# Reading an antibody interface with UPF0102 protein H0U67_09535

Our target is a bacterial protein, UPF0102 protein H0U67_09535, or possibly one domain of it. The site we are looking at runs along a helix that mixes charged and hydrophobic side chains, and continues onto neighbouring strands and loops.

Here is the target: MSGKVLGDRGEEIAARHLEVQGWTILHRNFRVGHREIDLVVRRDEVVAFVEVKTRAGLGYGHPLEAVTRRKRREIQQVASTWLDRHGHPSDLYRFDAIAVLLPAGGPPVVEHVEDAWRVGF

And here is the starting binder, an antibody Fv: VH: EVQLVQSGAEVKKPGSSVKVSCKASGGTFSSFSISWVRQAPGQGLEWMGVIDGKYGITNYAQKFQGRVTITADESTSTAYMELSSLRSEDTAVYYCARRNRTQRTNALDYWGQGTLVTVSS VL: NFMLTQPHSVSESPGKTVTISCTRSSGSSGSFTIQWYQQRPGSAPTTVIYENSKRPSGVPDRFSGSIDSSSNSASLTISGLKTEDEADYYCQSFDFKESSWVFGGGTKLTVL

This is the structural model for those sequences.
């Protein structure tokens, strides 16, 4: 399974996790230039910008540890553009991280870190 | 034209388990989630949990956590709900119901016919 | 945890109009989304309203829904009542704190 196929499967699993938790998927792979947000989701007035990391097997790494400071800044820039284009004045927003583990046998394991990092108000 | 067909009525003793099936026809099973909702005699509707049709990602109501197990088999388009440690107050009609992933709501758009489970000594 | 409160029963004559309320408990904020289900005796529920006011295909336009977000309430209105409208009606929303589907207690509509 290629790294692209693994990542695409992980993002689909993250999307379905979010859906069974009541979120609506607004955008997948929202891009500005070379940077993107994996998932943009809504639950009423809350918009979450979600970074997804996928691992095969029993690799180490908390979702926060997989998202560098540089990557967080890139996500924040893309999120700002999304809010300018699609946001509502009353929207609240946050940044989430999801780790998806795909073991060789058995169901996927999803670790969802809500409000994983903060940007100033 | 989506149909959800459930397994037949069951009579159970306290302390035992029951497993109810829900077979979907029409539509693409991997494109929806199956919720389980019960209704005690003369009472209202009570949500028990939901499962994603492709990857088996679940979310359970807190009341049933630890007693309910929901599974799905994409190859047969069938969801299952197993409730353990049955008590007389678990006597109810058990429904499966679909949420289509393409909707932007938490609405349940198709319902199975219901399965009566009677728990008596 | 939030609750959805409905009147226990309502009744009205054929041809008239009835409104069934659904009130979300205090402590909830922001907008919310309500679905309405009809359950005839001995039958599974069916959707009559989703996303506050939308009708599924096949549901007559005499069924309408509205929401008053400022008062945390929703209404199902059935005009031109017919005897086949006699059923239990449930509102439903989603509790994002508990990540749970929540139903109202149900309203028995009698048409007579």
């Amino acid at each position: 399974m290629s790294g692209k196929v693994l990542g695409d499967r992980g993002e689909e699993i993250a999307a379905r996790h979010l859906e069974v938790q009541g979120w609506t998927i607004l955008h997948r792979n929202f891009r500005v230039g070379h940077r993107e947000i994996d998932l943009v989701v809504r639950r009423d007035e809350v918009v979450a910008f979600v970074e997804v990391k996928t691992r095969a097997g029993l690799g180490y790494g908390h979702p926060l540890e997989a998202v560098t400071r540089r990557k967080r800044r890139e996500i924040q820039q893309v999120a700002s553009t999304w809010l300018d284009r699609h946001g509502h004045p009353s929207d609240l927003y946050r940044f989430d991280a999801i780790a998806v583990l795909l073991p060789a046998g058995g169901p996927p394991v999803v670790e969802h870190v809500e409000d994983a990092w903060r940007v100033g108000f | 034209e989506v149909q959800l067909v459930q397994s037949g009525a069951e009579v159970k003793k306290p302390g035992s388990s029951v497993k109810v099936s829900c077979k979907a026809s029409g539509g693409t099973f991997s494109s929806f989630s199956i919720s389980w909702v019960r209704q005690a005699p003369g009472q209202g509707l009570e949500w028990m949990g939901v499962i994603d049709g492709k990857y088996g990602i679940t979310n359970y109501a807190q009341k049933f956590q630890g007693r309910v197990t929901i599974t799905a088999d994409e190859s047969t388009s069938t969801a299952y709900m197993e409730l353990s440690s049955l008590r007389s107050e678990d006597t109810a009609v058990y429904y499966c119901a679909r949420r289509n992933r393409t909707q932007r709501t938490n609405a349940l758009d198709y319902w199975g016919q219901g399965t009566l489970v009677t728990v008596s000594s | 945890n939030f609750m959805l409160t409905q009147p226990h029963s309502v009744s009205e004559s054929p041809g008239k109009t009835v409104t069934i309320s659904c009130t979300r408990s205090s402590g909830s904020s922001g907008s919310f989304t309500i679905q309405w289900y009809q359950q005839r005796p001995g039958s599974a529920p069916t959707t009559v309203i989703y996303e506050n006011s939308k009708r599924p295909s096949g549901v007559p336009d005499r069924f309408s829904g509205s929401i008053d977000s400022s008062s945390n309430s929703a209404s199902l209105t059935i005009s031109g009542l017919k005897t086949e409208d006699e059923a239990d009606y449930y509102c439903q929303s989603f509790d994002f704190k508990e990540s749970s589907w929540v139903f109202g207690g149900g309203t028995k509509l009698t048409v007579l």

Every structure and effect we discuss comes from a computer prediction, with no experiment to confirm it. Numbering runs sequentially along each chain. Binder residues carry the label VH or VL, and unlabelled residues belong to the target.

At the outset, VH covers the helix from Arg9 to Val20, while VL meets Gln21, Gly22, Arg43 and Asp44. A script picks the mutations, and each mutant is built on, and compared with, the best design so far, which we call the working design.

## VH Ser30Thr + VH Arg99Leu

VH Ser30 hydrogen-bonds through its backbone to Arg16, and VH Arg99 hydrogen-bonds to the backbone of Glu19. As a result of these two mutations, a great deal of predicted affinity is lost, so we keep the starting design.

The mutant has no reliable pose to inspect. A leucine side chain cannot donate a hydrogen bond, which makes it the natural suspect, but we cannot separate the two changes.

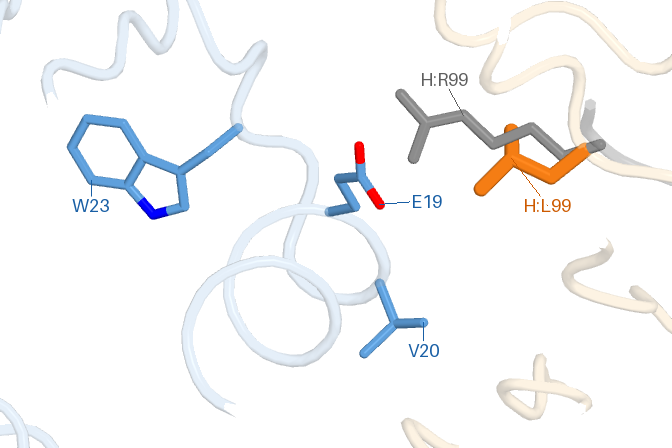
VH Arg99Leu beside Glu19, Val20 and Trp23, with the old side chain gray, the new one orange and target residues blue. Only one of the repeated predictions is pictured each time, with dashes for its possible hydrogen bonds; the text follows the consensus of the predictions, so the two can differ.

## VH Ser30Gln + VH Ile57Ser

VH Ser30 changes again, now alongside VH Ile57, which lies against Ile13, Arg16 and His17. For binding to the target, the prediction is strongly unfavorable, and we drop the pair.

The binder cannot be placed with confidence. Small, polar serine would plausibly leave the isoleucine's patch of helix uncovered, though the glutamine may contribute too.

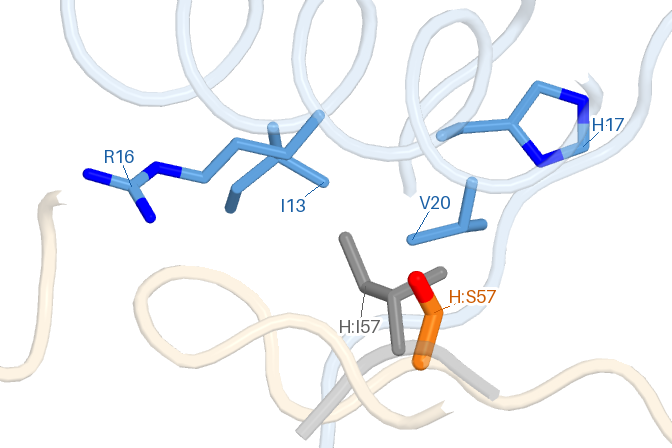
VH Ile57Ser with the two designs superimposed, near Ile13, Arg16 and His17.

## VH Tyr55Gln

The ring of VH Tyr55, in CDR-H2, rests on Arg9, Ile13 and Arg16. Where glutamine replaces it, predicted affinity falls steeply, so the tyrosine stays.

No dependable pose emerges, and this time a single mutation is responsible. Glutamine can still hydrogen-bond, so what is missing is probably the broad aromatic surface spanning successive turns of the helix.

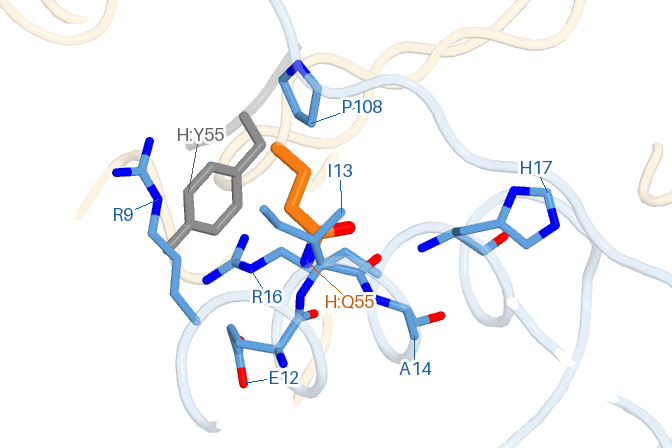
VH Tyr55Gln in an overlay, with Arg9, Glu12, Ile13 and Arg16.

## VH Arg101Tyr

VH Arg101 has mixed company. It forms salt bridges with Glu12 and Glu19 and leans on Arg16 and Glu19, but its charge sits close to the positive Arg16 and Arg28. The modelled affinity of the tyrosine mutant, set against the working design, comes out about even, and we retain arginine.

Tyrosine preserves the packing on Arg16 and Glu19. Glu12 finds new partners in VH Lys54 and VH Tyr55, while VH Lys54 leaves Arg16 and VH Arg104 leaves Thr24. The gains and losses seem to cancel.

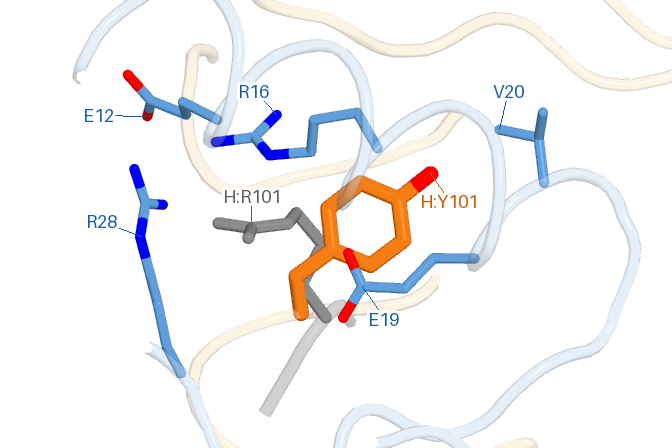
VH Arg101Tyr among Glu12, Arg16, Glu19 and Arg28.

## VH Arg99Asn + VL Ser31Gly

We return to VH Arg99 and its bond to the Glu19 backbone, together with VL Ser31, which only grazes Asp44. Introducing this pair is expected to lower binding sharply, and neither mutation is kept.

The asparagine holds no lasting contact, and the glycine just brushes Asp44 and Glu45. The binder shifts, losing contacts with Arg9, Glu12 and Arg16. Asparagine may be too short to anchor the end of the helix, although glycine could also loosen its own loop.

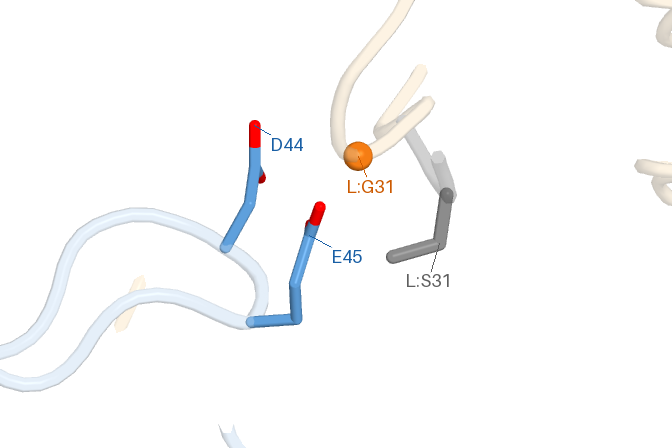
VL Ser31Gly with the binders superimposed, beside Asp44 and Glu45.

## VH Lys54Trp + VL Phe96Tyr

VH Lys54 lies along Arg16, and VL Phe96 covers Gly22, Arg43 and Asp44. With these mutations, computed affinity toward the target is lost, and the working design stands.

Tryptophan still meets Arg16, and tyrosine keeps Arg43 and Asp44 but not Gly22. VL Ser31 even gains hydrogen bonds to Asp44. The contacts do not readily explain the loss.

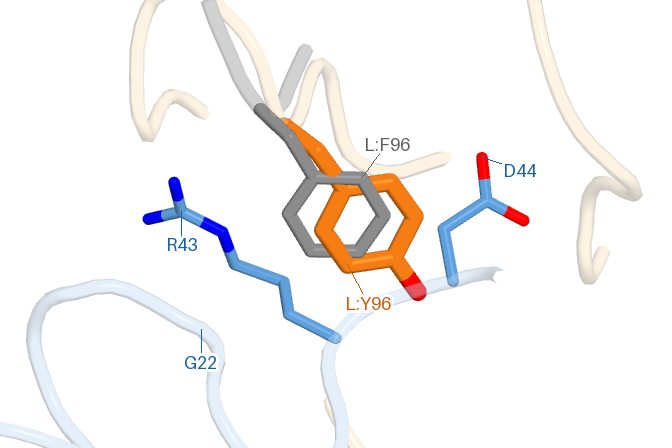
VL Phe96Tyr next to Gly22, Arg43 and Asp44.

## VH Arg104Pro + VL Trp101Thr

VH Arg104 rests against Thr24, while VL Trp101 scarcely reaches Val20. The predicted effect on binding is essentially none, and the pair is not adopted.

Neither new residue holds on to the target. VH Ile57 and VH Lys54 lose some helix packing, while contacts appear at Glu12, Gln21 and Asp44. Either these large side chains contribute little here, or the rearrangement makes up for them.

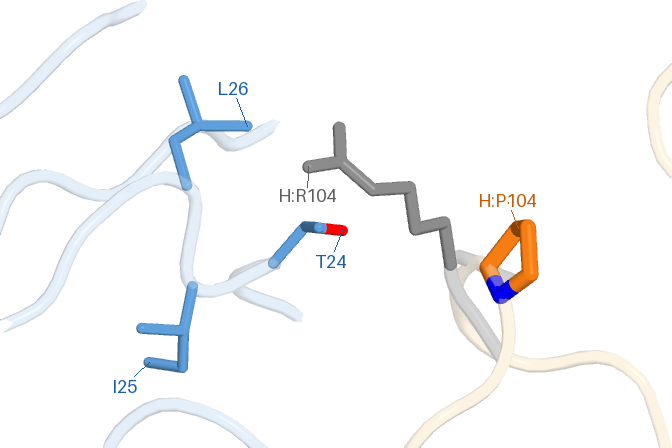
VH Arg104Pro alongside Thr24, Ile25 and Leu26.

## VL Ser99Lys

VL Ser99, in CDR-L3, hydrogen-bonds to Gln21. Where lysine takes its place, predicted affinity climbs, and this mutant becomes our working design.

Lysine trades that hydrogen bond for a salt bridge with Glu114. Elsewhere, the VL Thr33 backbone bonds to Asp44 and VH Arg104 leaves Thr24. The likely advantage is reach and charge together, since lysine can pair with an acidic group beyond serine's range.

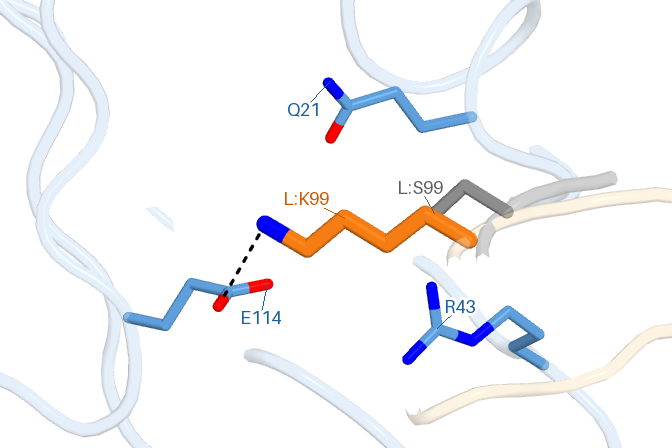
VL Ser99Lys with Gln21, Arg43 and Glu114.

## VH Ile57Val + VH Asn106Glu

Recall that VH Ile57 spans Ile13, Arg16 and His17. VH Asn106 merely skims Gly22, Trp23 and Thr24. Set against the new working design, this mutant's computed affinity comes out behind, so we leave it.

Valine, one carbon smaller, retains only His17, and glutamate faintly touches Gly22. The VL Thr33 bond to Asp44 also goes. Reduced coverage of the helix would fit both this result and the earlier serine, though neither mutation is tested alone.

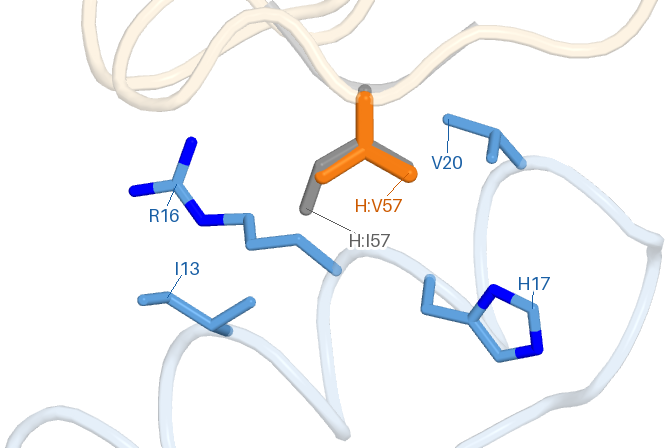
VH Ile57Val facing Ile13, Arg16, His17 and Val20.

## VH Asn59Asp

VH Asn59 sits against Val20 and hydrogen-bonds to its backbone. Introducing aspartate is predicted to lower binding greatly, and asparagine remains.

The shape hardly changes, yet the bond disappears and only a glancing contact survives. New packing by VH Arg104 on Thr24 and Leu26 does not compensate. Presumably the amide donates a hydrogen bond to a carbonyl near the helix end, where a carboxylate has no hydrogen to offer and would be repelled.

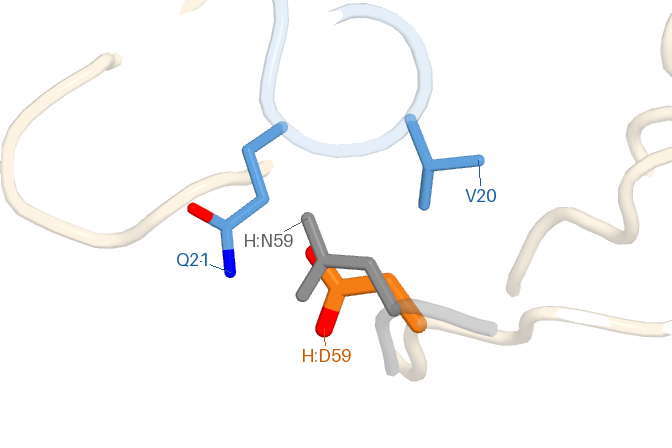
VH Asn59Asp beside Val20 and Gln21.

## VH Tyr55His + VL Phe94Leu

Two aromatic residues change here: VH Tyr55, on Arg9, Ile13 and Arg16, and VL Phe94, on Gln21 and Gly22. As a result, much of the modelled affinity is lost, and both rings stay as they were.

There is no trustworthy pose. Histidine's smaller ring may cover the helix poorly, consistent with the glutamine result, but the leucine's share is unknown.

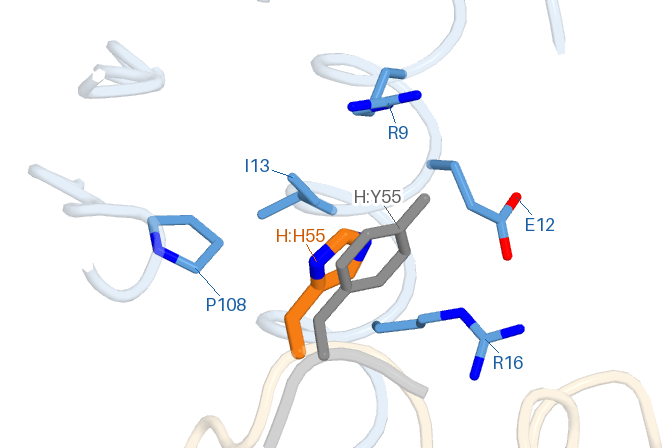
VH Tyr55His in an overlay, near Arg9, Glu12, Ile13 and Arg16.

## VH Asn59Arg + VL Phe96Trp

VH Asn59 holds the Val20 backbone, and VL Phe96 now lies on Arg43 and Asp44. Enlarging both is computed to be highly unfavorable for binding, so we discard the mutant.

The prediction settles on no convincing arrangement. Arginine can donate hydrogen bonds but may be too long for the asparagine's place, and tryptophan could add crowding of its own.

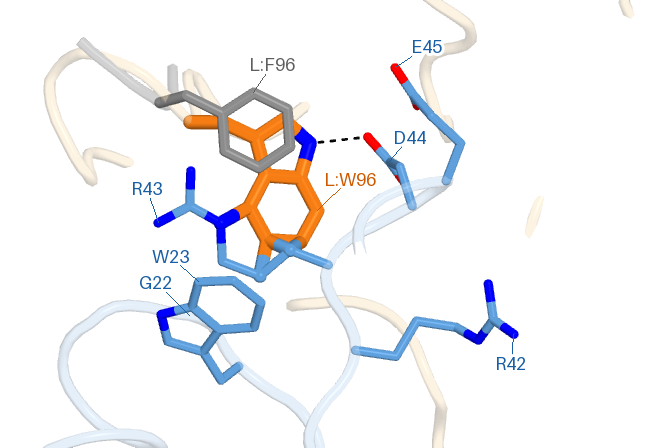
VL Phe96Trp near Gly22, Arg43, Asp44 and Glu45.

## VH Ile57Val + VH Arg99Trp

This mutant trims VH Ile57, on Ile13, Arg16 and His17, and replaces VH Arg99, which both bonds to and leans on Glu19. Where these changes are made, expected affinity drops a long way, and we carry neither forward.

The pose is too uncertain to read. The earlier mutant containing this valine suffers less, which points toward the bulky tryptophan, although the comparison does not isolate it.

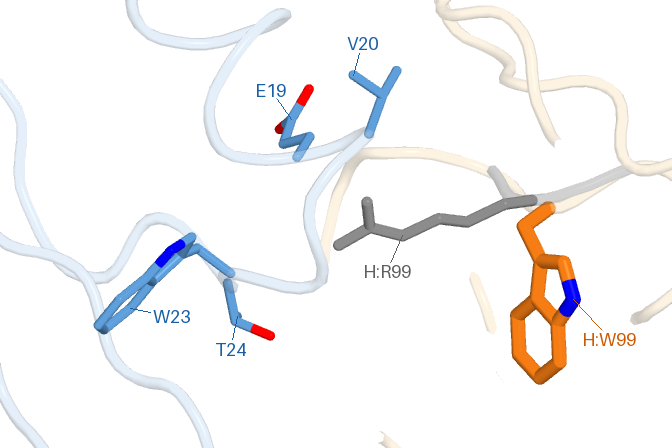
VH Arg99Trp with the designs superimposed, by Glu19, Val20, Trp23 and Thr24.

## VH Val50Phe + VH Arg99Ser

VH Val50 makes a hydrophobic contact with Val20, next to where VH Arg99 holds Glu19. This mutant's predicted affinity comes out far behind that of the working design, which is unchanged.

Again we have no reliable pose. Phenylalanine may overfill the space against Val20, and serine is probably too short to reach the Glu19 backbone.

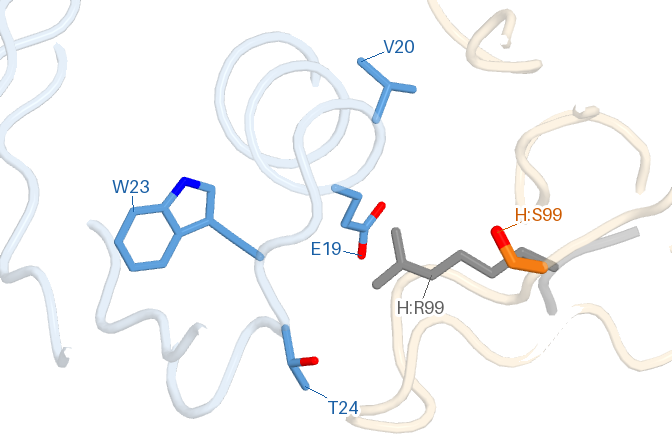
VH Arg99Ser in an overlay, with Glu19, Val20, Trp23 and Thr24.

## VH Tyr55Arg + VL Trp101Gln

VH Tyr55 still covers Arg9, Ile13 and Arg16, and VL Trp101 now rests on Gly22. Introducing arginine and glutamine is predicted to weaken binding severely, so we set them aside.

The binder adopts a different pose, with the arginine bonding to the backbone of Asp84 and Gly87 and the glutamine finding no stable partner. A positive charge between Arg9 and Arg16 would plausibly be repelled from the original site, though losing the tryptophan may matter as well.

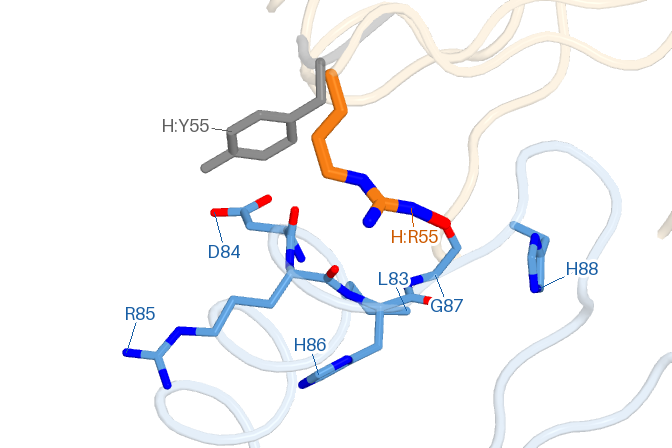
VH Tyr55Arg with the binders superimposed, near Asp84, Arg85, His86 and Gly87.

## VH Arg101Leu + VL Phe96Ser

VH Arg101 bridges to Glu12 and Glu19 while sitting near Arg16 and Arg28, and VL Phe96 lies against Arg43 and Asp44. As a result of this pair, predicted affinity is gained, and both mutations join the working design.

Leucine packs against Arg16 and Glu19 without bringing a charge. Glu12 takes a salt bridge from VH Lys54 and a hydrogen bond from VH Tyr55, which gives up Arg9. The serine only brushes Arg43, and VL Ser31 forms a backbone-to-backbone hydrogen bond with Glu45.

It is tempting to credit relief of charge repulsion. But tyrosine at VH 101 also removes the charge and gives Glu12 the same partners, with no clear benefit. Leucine may fit better, or the small serine may let VL settle against the acidic loop, so the credit belongs to the pair.

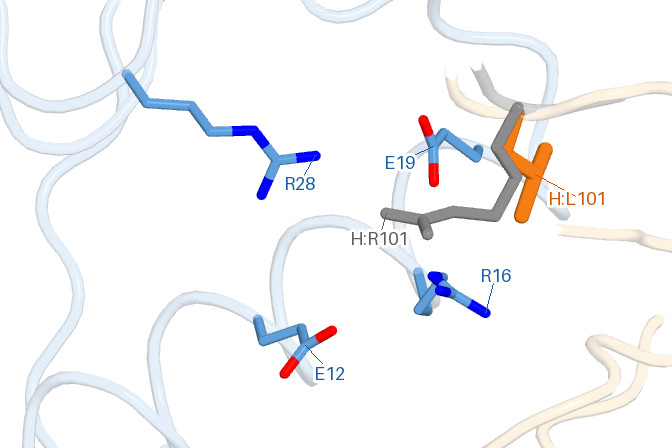
VH Arg101Leu among Glu12, Arg16, Glu19 and Arg28.

## VH Arg101Leu + VL Phe96Ser + VL Ser99Lys

The best design overall carries these three mutations. Its predicted binding is far better than that of the start, and its interface is modelled with confidence.

Here is its sequence: VH: EVQLVQSGAEVKKPGSSVKVSCKASGGTFSSFSISWVRQAPGQGLEWMGVIDGKYGITNYAQKFQGRVTITADESTSTAYMELSSLRSEDTAVYYCARRNLTQRTNALDYWGQGTLVTVSS VL: NFMLTQPHSVSESPGKTVTISCTRSSGSSGSFTIQWYQQRPGSAPTTVIYENSKRPSGVPDRFSGSIDSSSNSASLTISGLKTEDEADYYCQSFDSKEKSWVFGGGTKLTVL

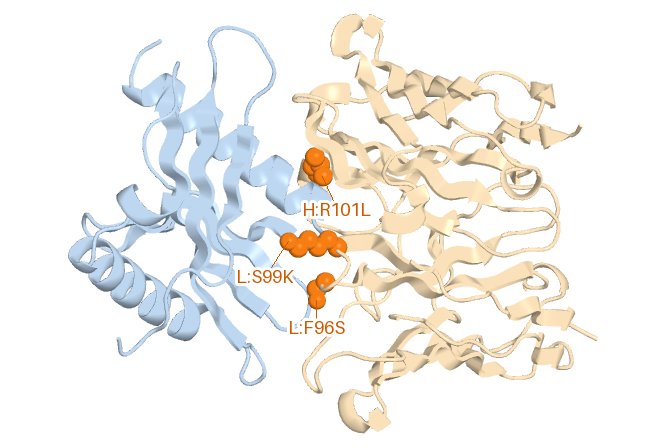
The whole final complex, with the target pale blue, the binder pale orange and the side chains that differ from the start as orange spheres.

So what does this target want? Along the helix, the predictions favor a broad aromatic ring at VH Tyr55 and a compact, neutral hydrogen-bond donor at VH Asn59. Single mutations support both. Paired mutations suggest keeping the full hydrophobic reach of VH Ile57 and the long donor at VH Arg99. VH Asp52 pairs with Arg16 in both the starting and final designs, although it is never varied.

Around that core, the predictions favor lysine at VL 99 to reach Glu114, and leucine at VH 101 together with serine at VL 96. In that arrangement VH Lys54 pairs with Glu12, CDR-L1 engages Asp44 and Glu45, and VL Phe94 and VL Trp101 cover the region around Gly22.

They disfavor glutamine at VH 55 and a negative charge at VH 59. With less certainty, because the mutations come in pairs, they also argue against histidine or arginine at VH 55, shrinking VH 57, replacing VH Arg99, and adding bulk at VH 50, VH 59 or VL 96.